# Substitutions in a minibinder against elongation factor 1-beta

Target, elongation factor 1-beta: MGEVVALIRVMPTNILDDNQMEELKDKVKSRIKEPARLARIDIKDIAFGLRALDVTVVVPDAEGGVDPIAEDISSIEGVESAEVIDVGRI

Starting binder: QNRRSSRRRRRLRRRRRLRRFLALLLRAMMERLERRAKEAESEEEIEALVERYFNEFIRYKRAAGERESAKEEAALRREMRRRARRAAQ

Predicted structure:
Amino acid sequence: MGEVVALIRVMPTNILDDNQMEELKDKVKSRIKEPARLARIDIKDIAFGLRALDVTVVVPDAEGGVDPIAEDISSIEGVESAEVIDVGRI
Amino acid sequence: QNRRSSRRRRRLRRRRRLRRFLALLLRAMMERLERRAKEAESEEEIEALVERYFNEFIRYKRAAGERESAKEEAALRREMRRRARRAAQ
């Protein structure tokens, strides 16, 4: 059975400073549990000081996909949205 | 019927999230505009800030699938100028 790699764009509800961005990264990391694994988190500048997290996760095919992970991340306090913006097989 | 209902609910939630995000982006733009306008030394600098920030916001809004009429764009430019000039006083 193969794996799915997904890119999840996580938008905060507010402009976060560097410490708050690191706290958000930690909260996101805590929501990614086996059999999924976190490949990387990138901070992306959007505009005017607003930033997002681009979260790359790998999920085994048989585990119901990436959507449950994105939904869980979207439930974090301070997250406006978590959307899967790219998906591929490996 | 449940699948159609579920898809409709997801589309509604996505639209609400997009609206909130664009409101946040607008607030961020206005706050930065005001901050930079306080440092401006001329009306020309204020106008350049307004034009640059307006163009960036519209490009992002358009990339997100939103379109503005010419009247709506003019209204936004007027509000940006008003706020920048007031901040610069």
């Amino acid at each position: 059975m193969g794996e799915v790699v997904a890119l999840i764009r996580v938008m905060p509800t507010n402009i976060l400073d560097d410490n708050q961005m690191e706290e958000l990264k930690d909260k996101v990391k805590s929501r990614i549990k086996e059999p999924a694994r976190l490949a990387r988190i990138d901070i992306k500048d959007i505009a005017f000081g607003l930033r997002a997290l681009d979260v790359t996760v790998v999920v085994p095919d048989a585990e119901g996909g990436v959507d449950p992970i994105a939904e869980d991340i979207s439930s974090i306090e301070g997250v406006e949205s978590a959307e899967v913006i790219d998906v591929g097989r490996i | 019927q449940n699948r159609r209902s579920s898809r409709r609910r997801r589309r509604l939630r996505r639209r609400r999230r997009l609206r909130r995000f664009l409101a946040l982006l607008l607030r961020a733009m206005m706050e930065r505009l005001e901050r930079r306008a306080k440092e401006a030394e001329s009306e020309e600098e204020i106008e350049a800030l307004v034009e640059r920030y307006f163009n960036e916001f519209i490009r992002y809004k358009r990339a997100a699938g939103e379109r503005e009429s010419a009247k709506e764009e003019a209204a936004l430019r007027r509000e940006m100028r008003r706020r920048a000039r007031r901040a610069a006083q």

Nothing was measured at the bench; all structures and effects on binding are a model's predictions.

## Trial 1: A28L

With A28L, in the binder's first helix, the modelled interface deteriorated sharply. Alanine had rested against target I15, whereas the leucine variant could not be placed reliably on the target. There was probably too little room for the larger side chain. The starting sequence remained the working design.

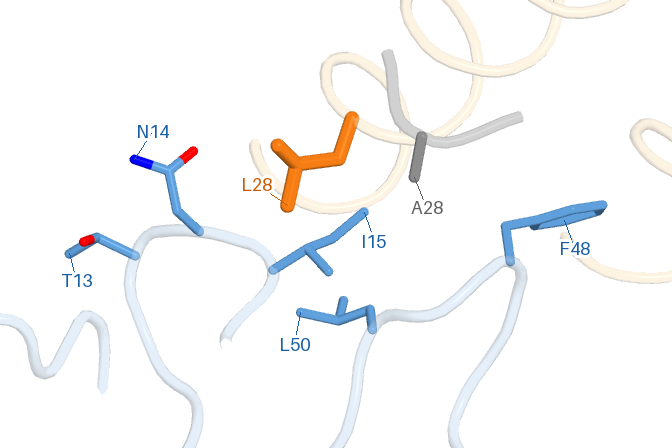
A28L among target T13, N14, I15, F48 and L50, with the old side chain gray, the new one orange and target residues blue. Dashes in these pictures mark polar contacts in a single prediction; the text counts only contacts that most of the models share.

## Trial 2: L24N + R32L + E56K

L24N + R32L + E56K was predicted to be very harmful and was dropped. Binder L24 had touched target L50, while R32 and the second helix's E56 had flanked target F48. No dependable binding mode remained. A polar asparagine may have suited its leucine partner poorly, though the three effects could not be separated.

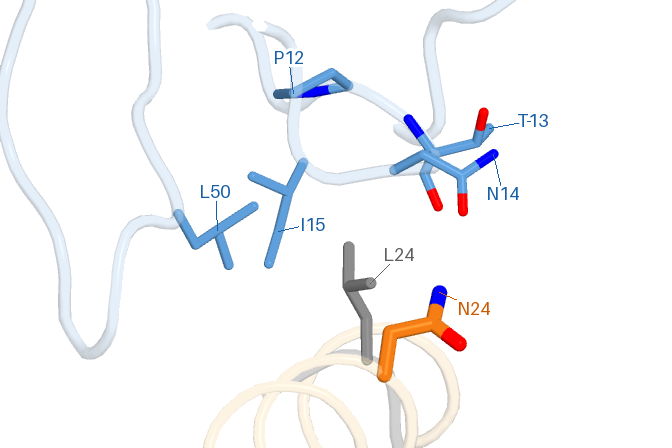
L24N, overlaid on the earlier design's pose, with target P12, T13, N14, I15 and L50.

## Trial 3: F21W + A28F + Y60V

F21W + A28F + Y60V greatly underperformed the working design in silico. Binder F21 had lain against target M11 and I46, A28 had met target I15, and Y60, on the second helix, had only grazed target I46. The variant's position was uncertain. Crowding at 28 could again explain this, without clearing the other substitutions.

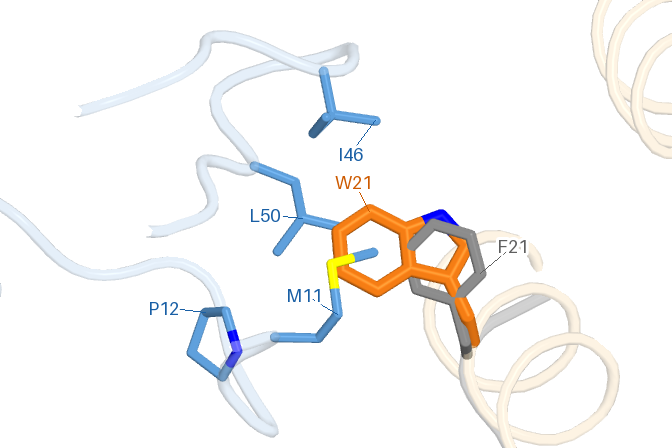
F21W beside target M11, P12, I46 and L50.

## Trial 4: R17H + L24V + F54L

With R17H + L24V + F54L, the modelled interface improved, and all three entered the working design. On the first helix, H17 gave up arginine's salt bridge to target E83 but still touched it. The shorter V24 kept target L50 and added E80. L54, on the second helix, made no lasting target contact, like the phenylalanine before it.

Elsewhere, binder R13 gained a salt bridge to target D67, R20 hydrogen-bonded to the backbone of target E80, and L25 reached target L50. Smaller side chains may have let the helix settle differently, but no single substitution could be credited.

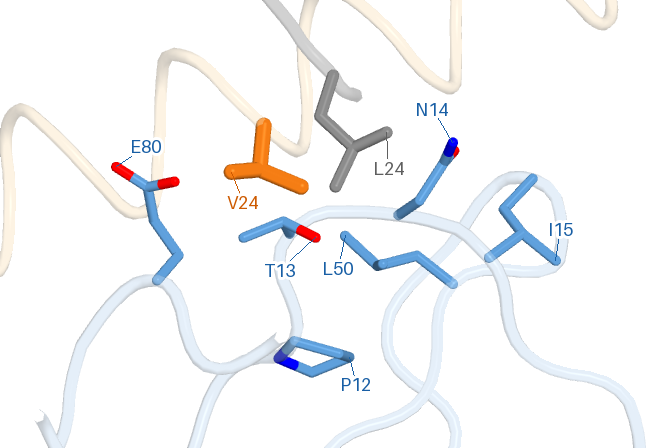
L24V with target P12, T13, N14, I15, L50 and E80.

## Trial 5: L25Y + Y53F + E56A

L25Y + Y53F + E56A made binding much less likely, by the model. All three original residues had touched target F48, with binder L25 also meeting target L50 and E56 meeting target A47. The variant had no trustworthy placement. Tyrosine may have been too bulky at 25, while alanine offered less surface to cover the target's ring.

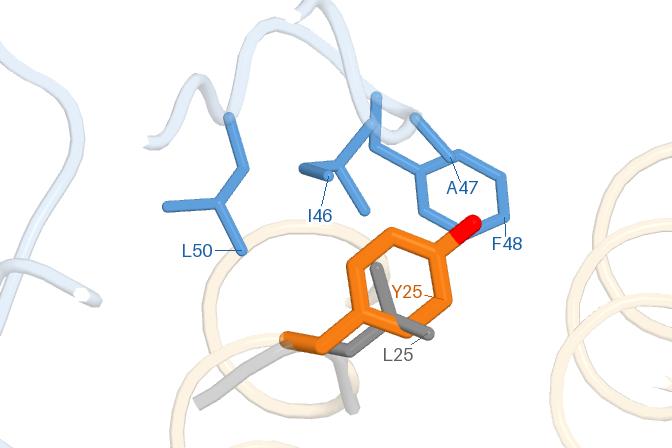
L25Y, superimposed on the earlier design's pose, with target I46, A47, F48 and L50.

## Trial 6: F21L + A28R + R32Q

The modelled interaction became far weaker with F21L + A28R + R32Q. Binder F21 had covered target M11 and I46, A28 target I15, and R32 target F48; the model could not settle on a new arrangement. A long, charged arginine facing an isoleucine was one plausible cause.

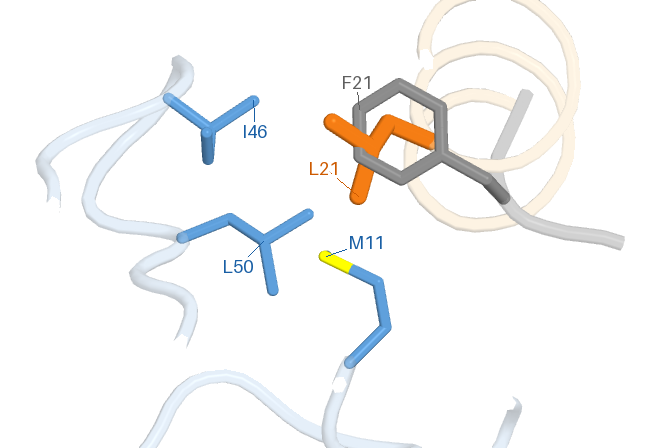
F21L beside target M11, I46 and L50.

## Trial 7: F21Q + Y53L + A74R

F21Q + Y53L + A74R was predicted to be helpful, and the set was carried forward. Binder Q21 lost target I46 but kept M11, and it formed hydrogen bonds to target S81 and E83. Glutamine seemed suited to this border between nonpolar and polar surface, having methylenes for packing and an amide for bonding.

Binder L53 still touched target F48, and position 74, on the third helix, had no persistent target contact before or after. Binder V24 also picked up target T13, and L25 target A47. The hydrogen bonds were an attractive explanation, but F21Q was not tested alone.

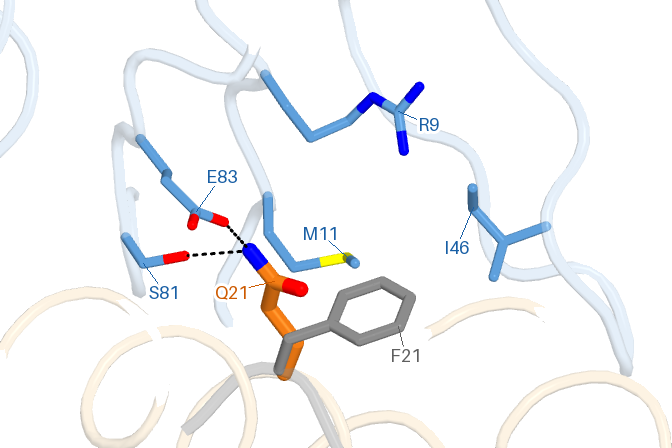
F21Q with target R9, M11, I46, S81 and E83.

## Trial 8: R14F + Q21I + R32A

R14F + Q21I + R32A underperformed badly in silico. On the first helix, F14 touched target E83 but could not replace arginine's salt bridge. I21 kept target M11 without the hydrogen bonds to target S81 and E83, A32 scarcely reached target F48, and V24 lost target T13. Depriving the acidic E83 of polar partners probably contributed.

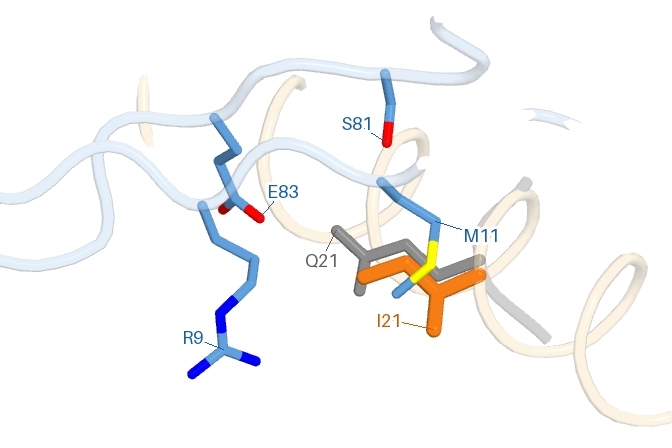
Q21I with target R9, M11, S81 and E83.

## Trial 9: L25Y + R27Y + R32K

The model predicted L25Y + R27Y + R32K to be very harmful. Binder L25 had nestled among target A47, F48 and L50, R27 had hydrogen-bonded to the backbone of target T13, and R32 had leaned on target F48. No credible complex emerged. L25Y had now accompanied this result twice, suggesting, without proving, a space too tight for tyrosine.

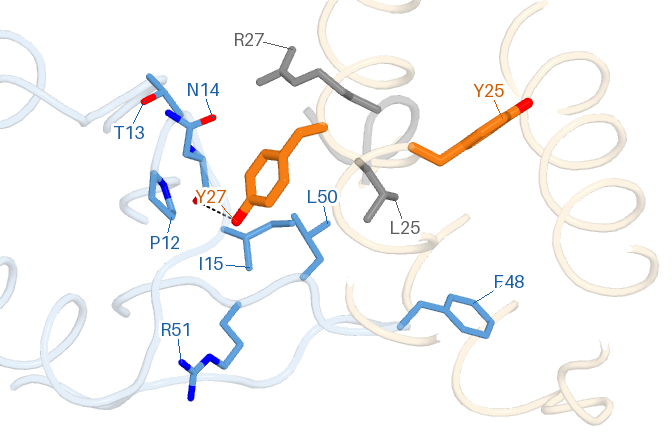
R27Y and L25Y with target P12, T13, N14, I15, F48, L50 and R51.

## Trial 10: A48R + L53H + E56V

After A48R + L53H + E56V, all on the second helix, the modelled interface deteriorated markedly. Binder position 48 made no stable contact either way. H53 and V56 both touched target F48, but V56 lacked glutamate's contact with target A47. Binder Q21 also lost its hydrogen bonds to target S81 and E83, so changes on one helix apparently disturbed the seating of the other.

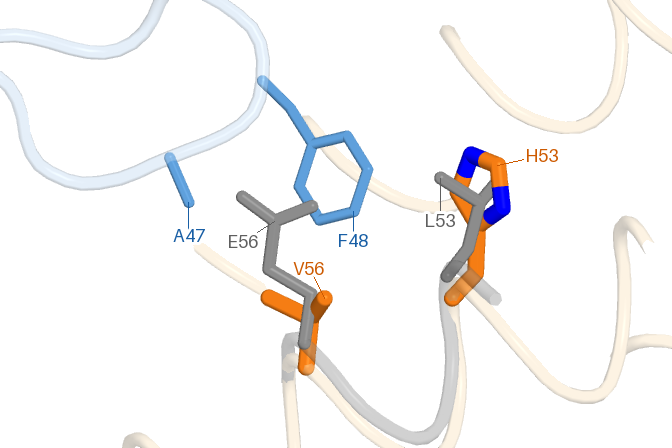
E56V and L53H beside target A47 and F48.

## Trial 11: F57M

F57M outperformed the working design in silico and was kept. On the second helix, methionine lay against target F48 as phenylalanine had, and binder H17 gained a hydrogen bond to target S81. Here the gain belonged to one substitution. The flexible methionine may have fitted around the target's ring more easily, letting the first helix adjust.

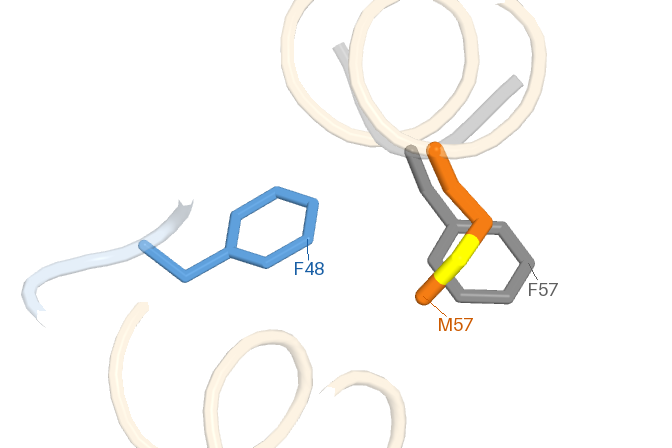
F57M beside target F48.

## Trial 12: L25P

L25P left the modelled interaction much weaker. Leucine had by now spanned target I46, A47, F48 and L50; proline reached only L50. Binder R14 lost its salt bridge to target E83, H17 its hydrogen bond to target S81, and R20 its packing against target E80. Lacking a backbone amide hydrogen, proline probably distorted the first helix as well as removing nonpolar surface.

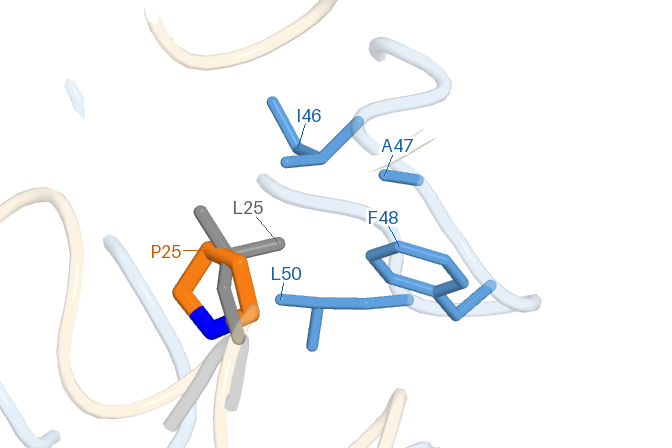
L25P with target I46, A47, F48 and L50.

## Trial 13: R20K + R32S + L53H

By the model, the R20K + R32S + L53H variant was far less likely to bind. Binder K20 touched target E80 and S81 but lacked arginine's salt bridge to E80, despite keeping the charge. S32 and H53 still met target F48, while H17 lost its bond to target S81. The missing polar contacts, or the more polar side chain at 53, could have been responsible.

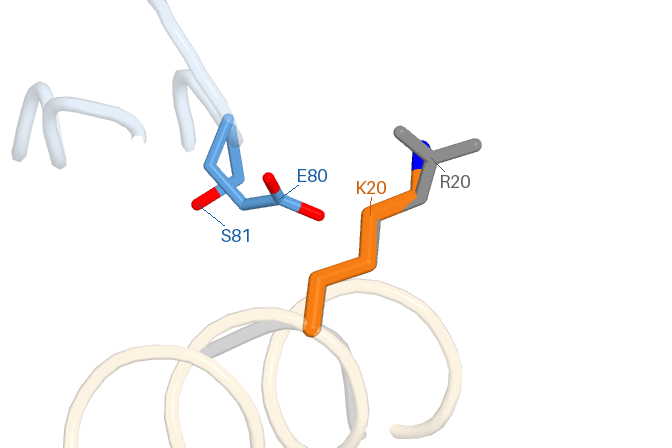
R20K beside target E80 and S81.

## Trial 14: R13K + A28G + L53H

R13K + A28G + L53H underperformed severely in silico. Binder R13 no longer had a regular target partner, whereas A28 had touched target I15 and L53 target F48. The variant could not be positioned with confidence. Glycine removes alanine's methyl group and tends to loosen helices, but L53H, already part of two poor variants, was also suspect.

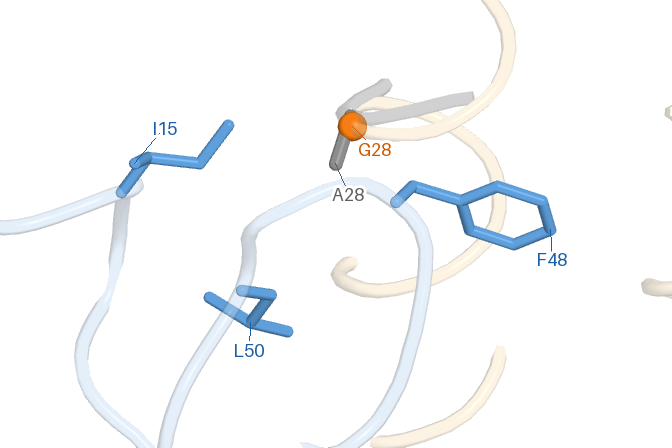
A28G, laid over the earlier design's pose, with target I15, F48 and L50.

## Trial 15: R14D + R20N + M29L

The modelled interface deteriorated greatly with R14D + R20N + M29L. The binder shifted, and D14 lost hold of target E83, plausibly through repulsion between like charges. N20 left target E80 for S81 and E83, hydrogen-bonding to the latter, while L29 kept methionine's contact with target F48. The new bond apparently did not compensate, especially as H17 lost its bond to target S81 and Q21 its bond to target E83.

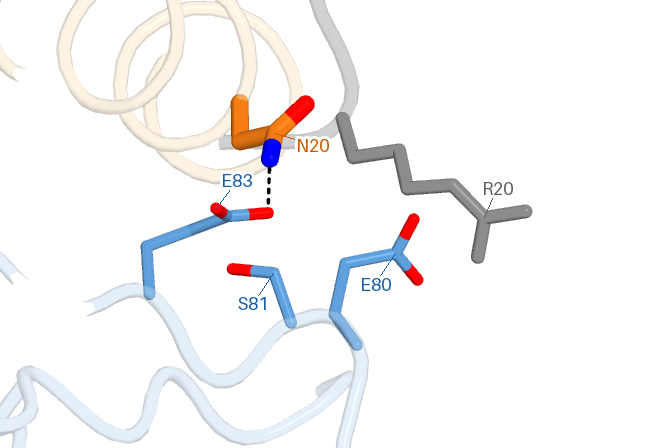
R20N with target E80, S81 and E83.

## Trial 16: L53I

L53I was predicted to be harmful, though less so than the other rejected changes. Isoleucine still met target F48, but binder E56 lost target A47 and H17 its hydrogen bond to target S81. Since the two side chains are isomers, shape probably mattered: branching nearer the backbone may have altered how the second helix sat.

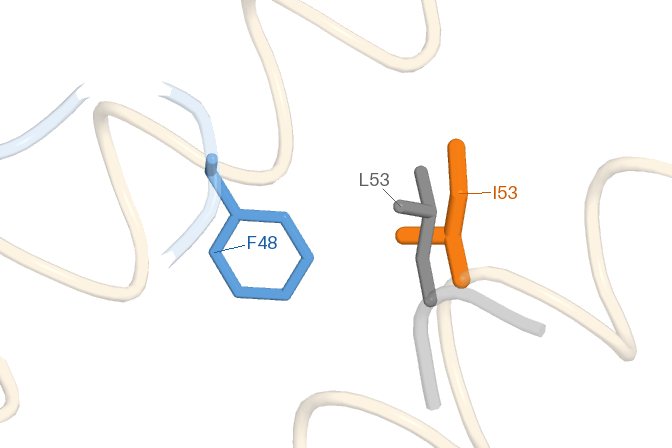
L53I beside target F48.

## Trial 17: R14Y + V24R + M29L

R14Y + V24R + M29L weakened the modelled interaction drastically. Binder R14 had paired with target E83, V24 had fitted among target T13, L50 and E80, and M29 had touched target F48. The model found no convincing placement. Losing the charge at 14 and forcing a long arginine into valine's space were both plausible causes.

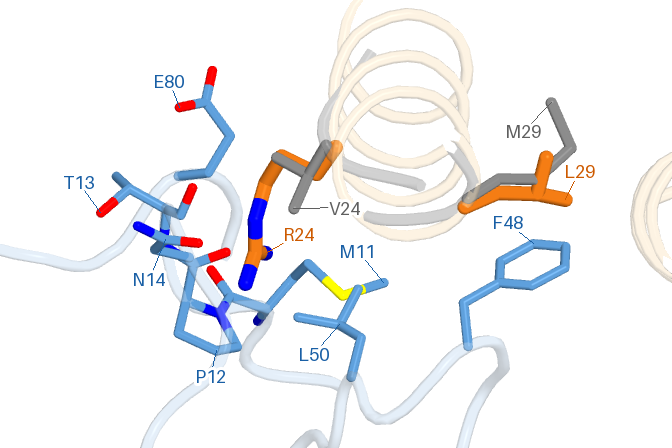
V24R and M29L, overlaid on the earlier design's pose, with target M11, P12, T13, N14, F48, L50 and E80.

## The resulting design: R17H + F21Q + L24V + Y53L + F54L + F57M + A74R

The best design combined the substitutions from trials 4, 7 and 11. It far outperformed the starting binder in silico, and its interface was predicted with confidence.

Final binder: QNRRSSRRRRRLRRRRHLRRQLAVLLRAMMERLERRAKEAESEEEIEALVERLLNEMIRYKRAAGERESAKEERALRREMRRRARRAAQ

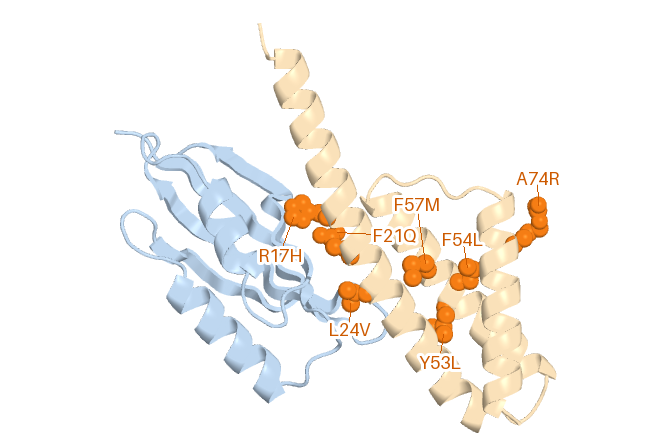
The final complex, with the target pale blue, the binder pale orange and side chains that differ from the start as orange spheres.

## What this target wants from a binder

The predictions favored close packing around target F48, supplied by binder L25, M29, R32, L53, E56 and M57. Single substitutions supported methionine over phenylalanine at 57, leucine over isoleucine at 53, and leucine over proline at 25, where it also reached target I46, A47 and L50. Nearby, the model preferred compact nonpolar residues: A28 against target I15 and, less certainly, V24 against target T13, L50 and E80. Binder Y60 covered target I46, and R27 hydrogen-bonded to the backbone of target T13.

Along the target strand bearing E80, S81 and E83, the predictions favored arginines at binder 14 and 20 for salt bridges, with H17 and Q21 for hydrogen bonds, although these positions were only changed in combinations.

The clearest things to avoid, by the model, were added bulk at 28 and proline at 25. Combined substitutions also argued against glycine at 28, tyrosine at 25, histidine at 53, polar residues at 24, and removing the binder's polar partners for target E80 and E83.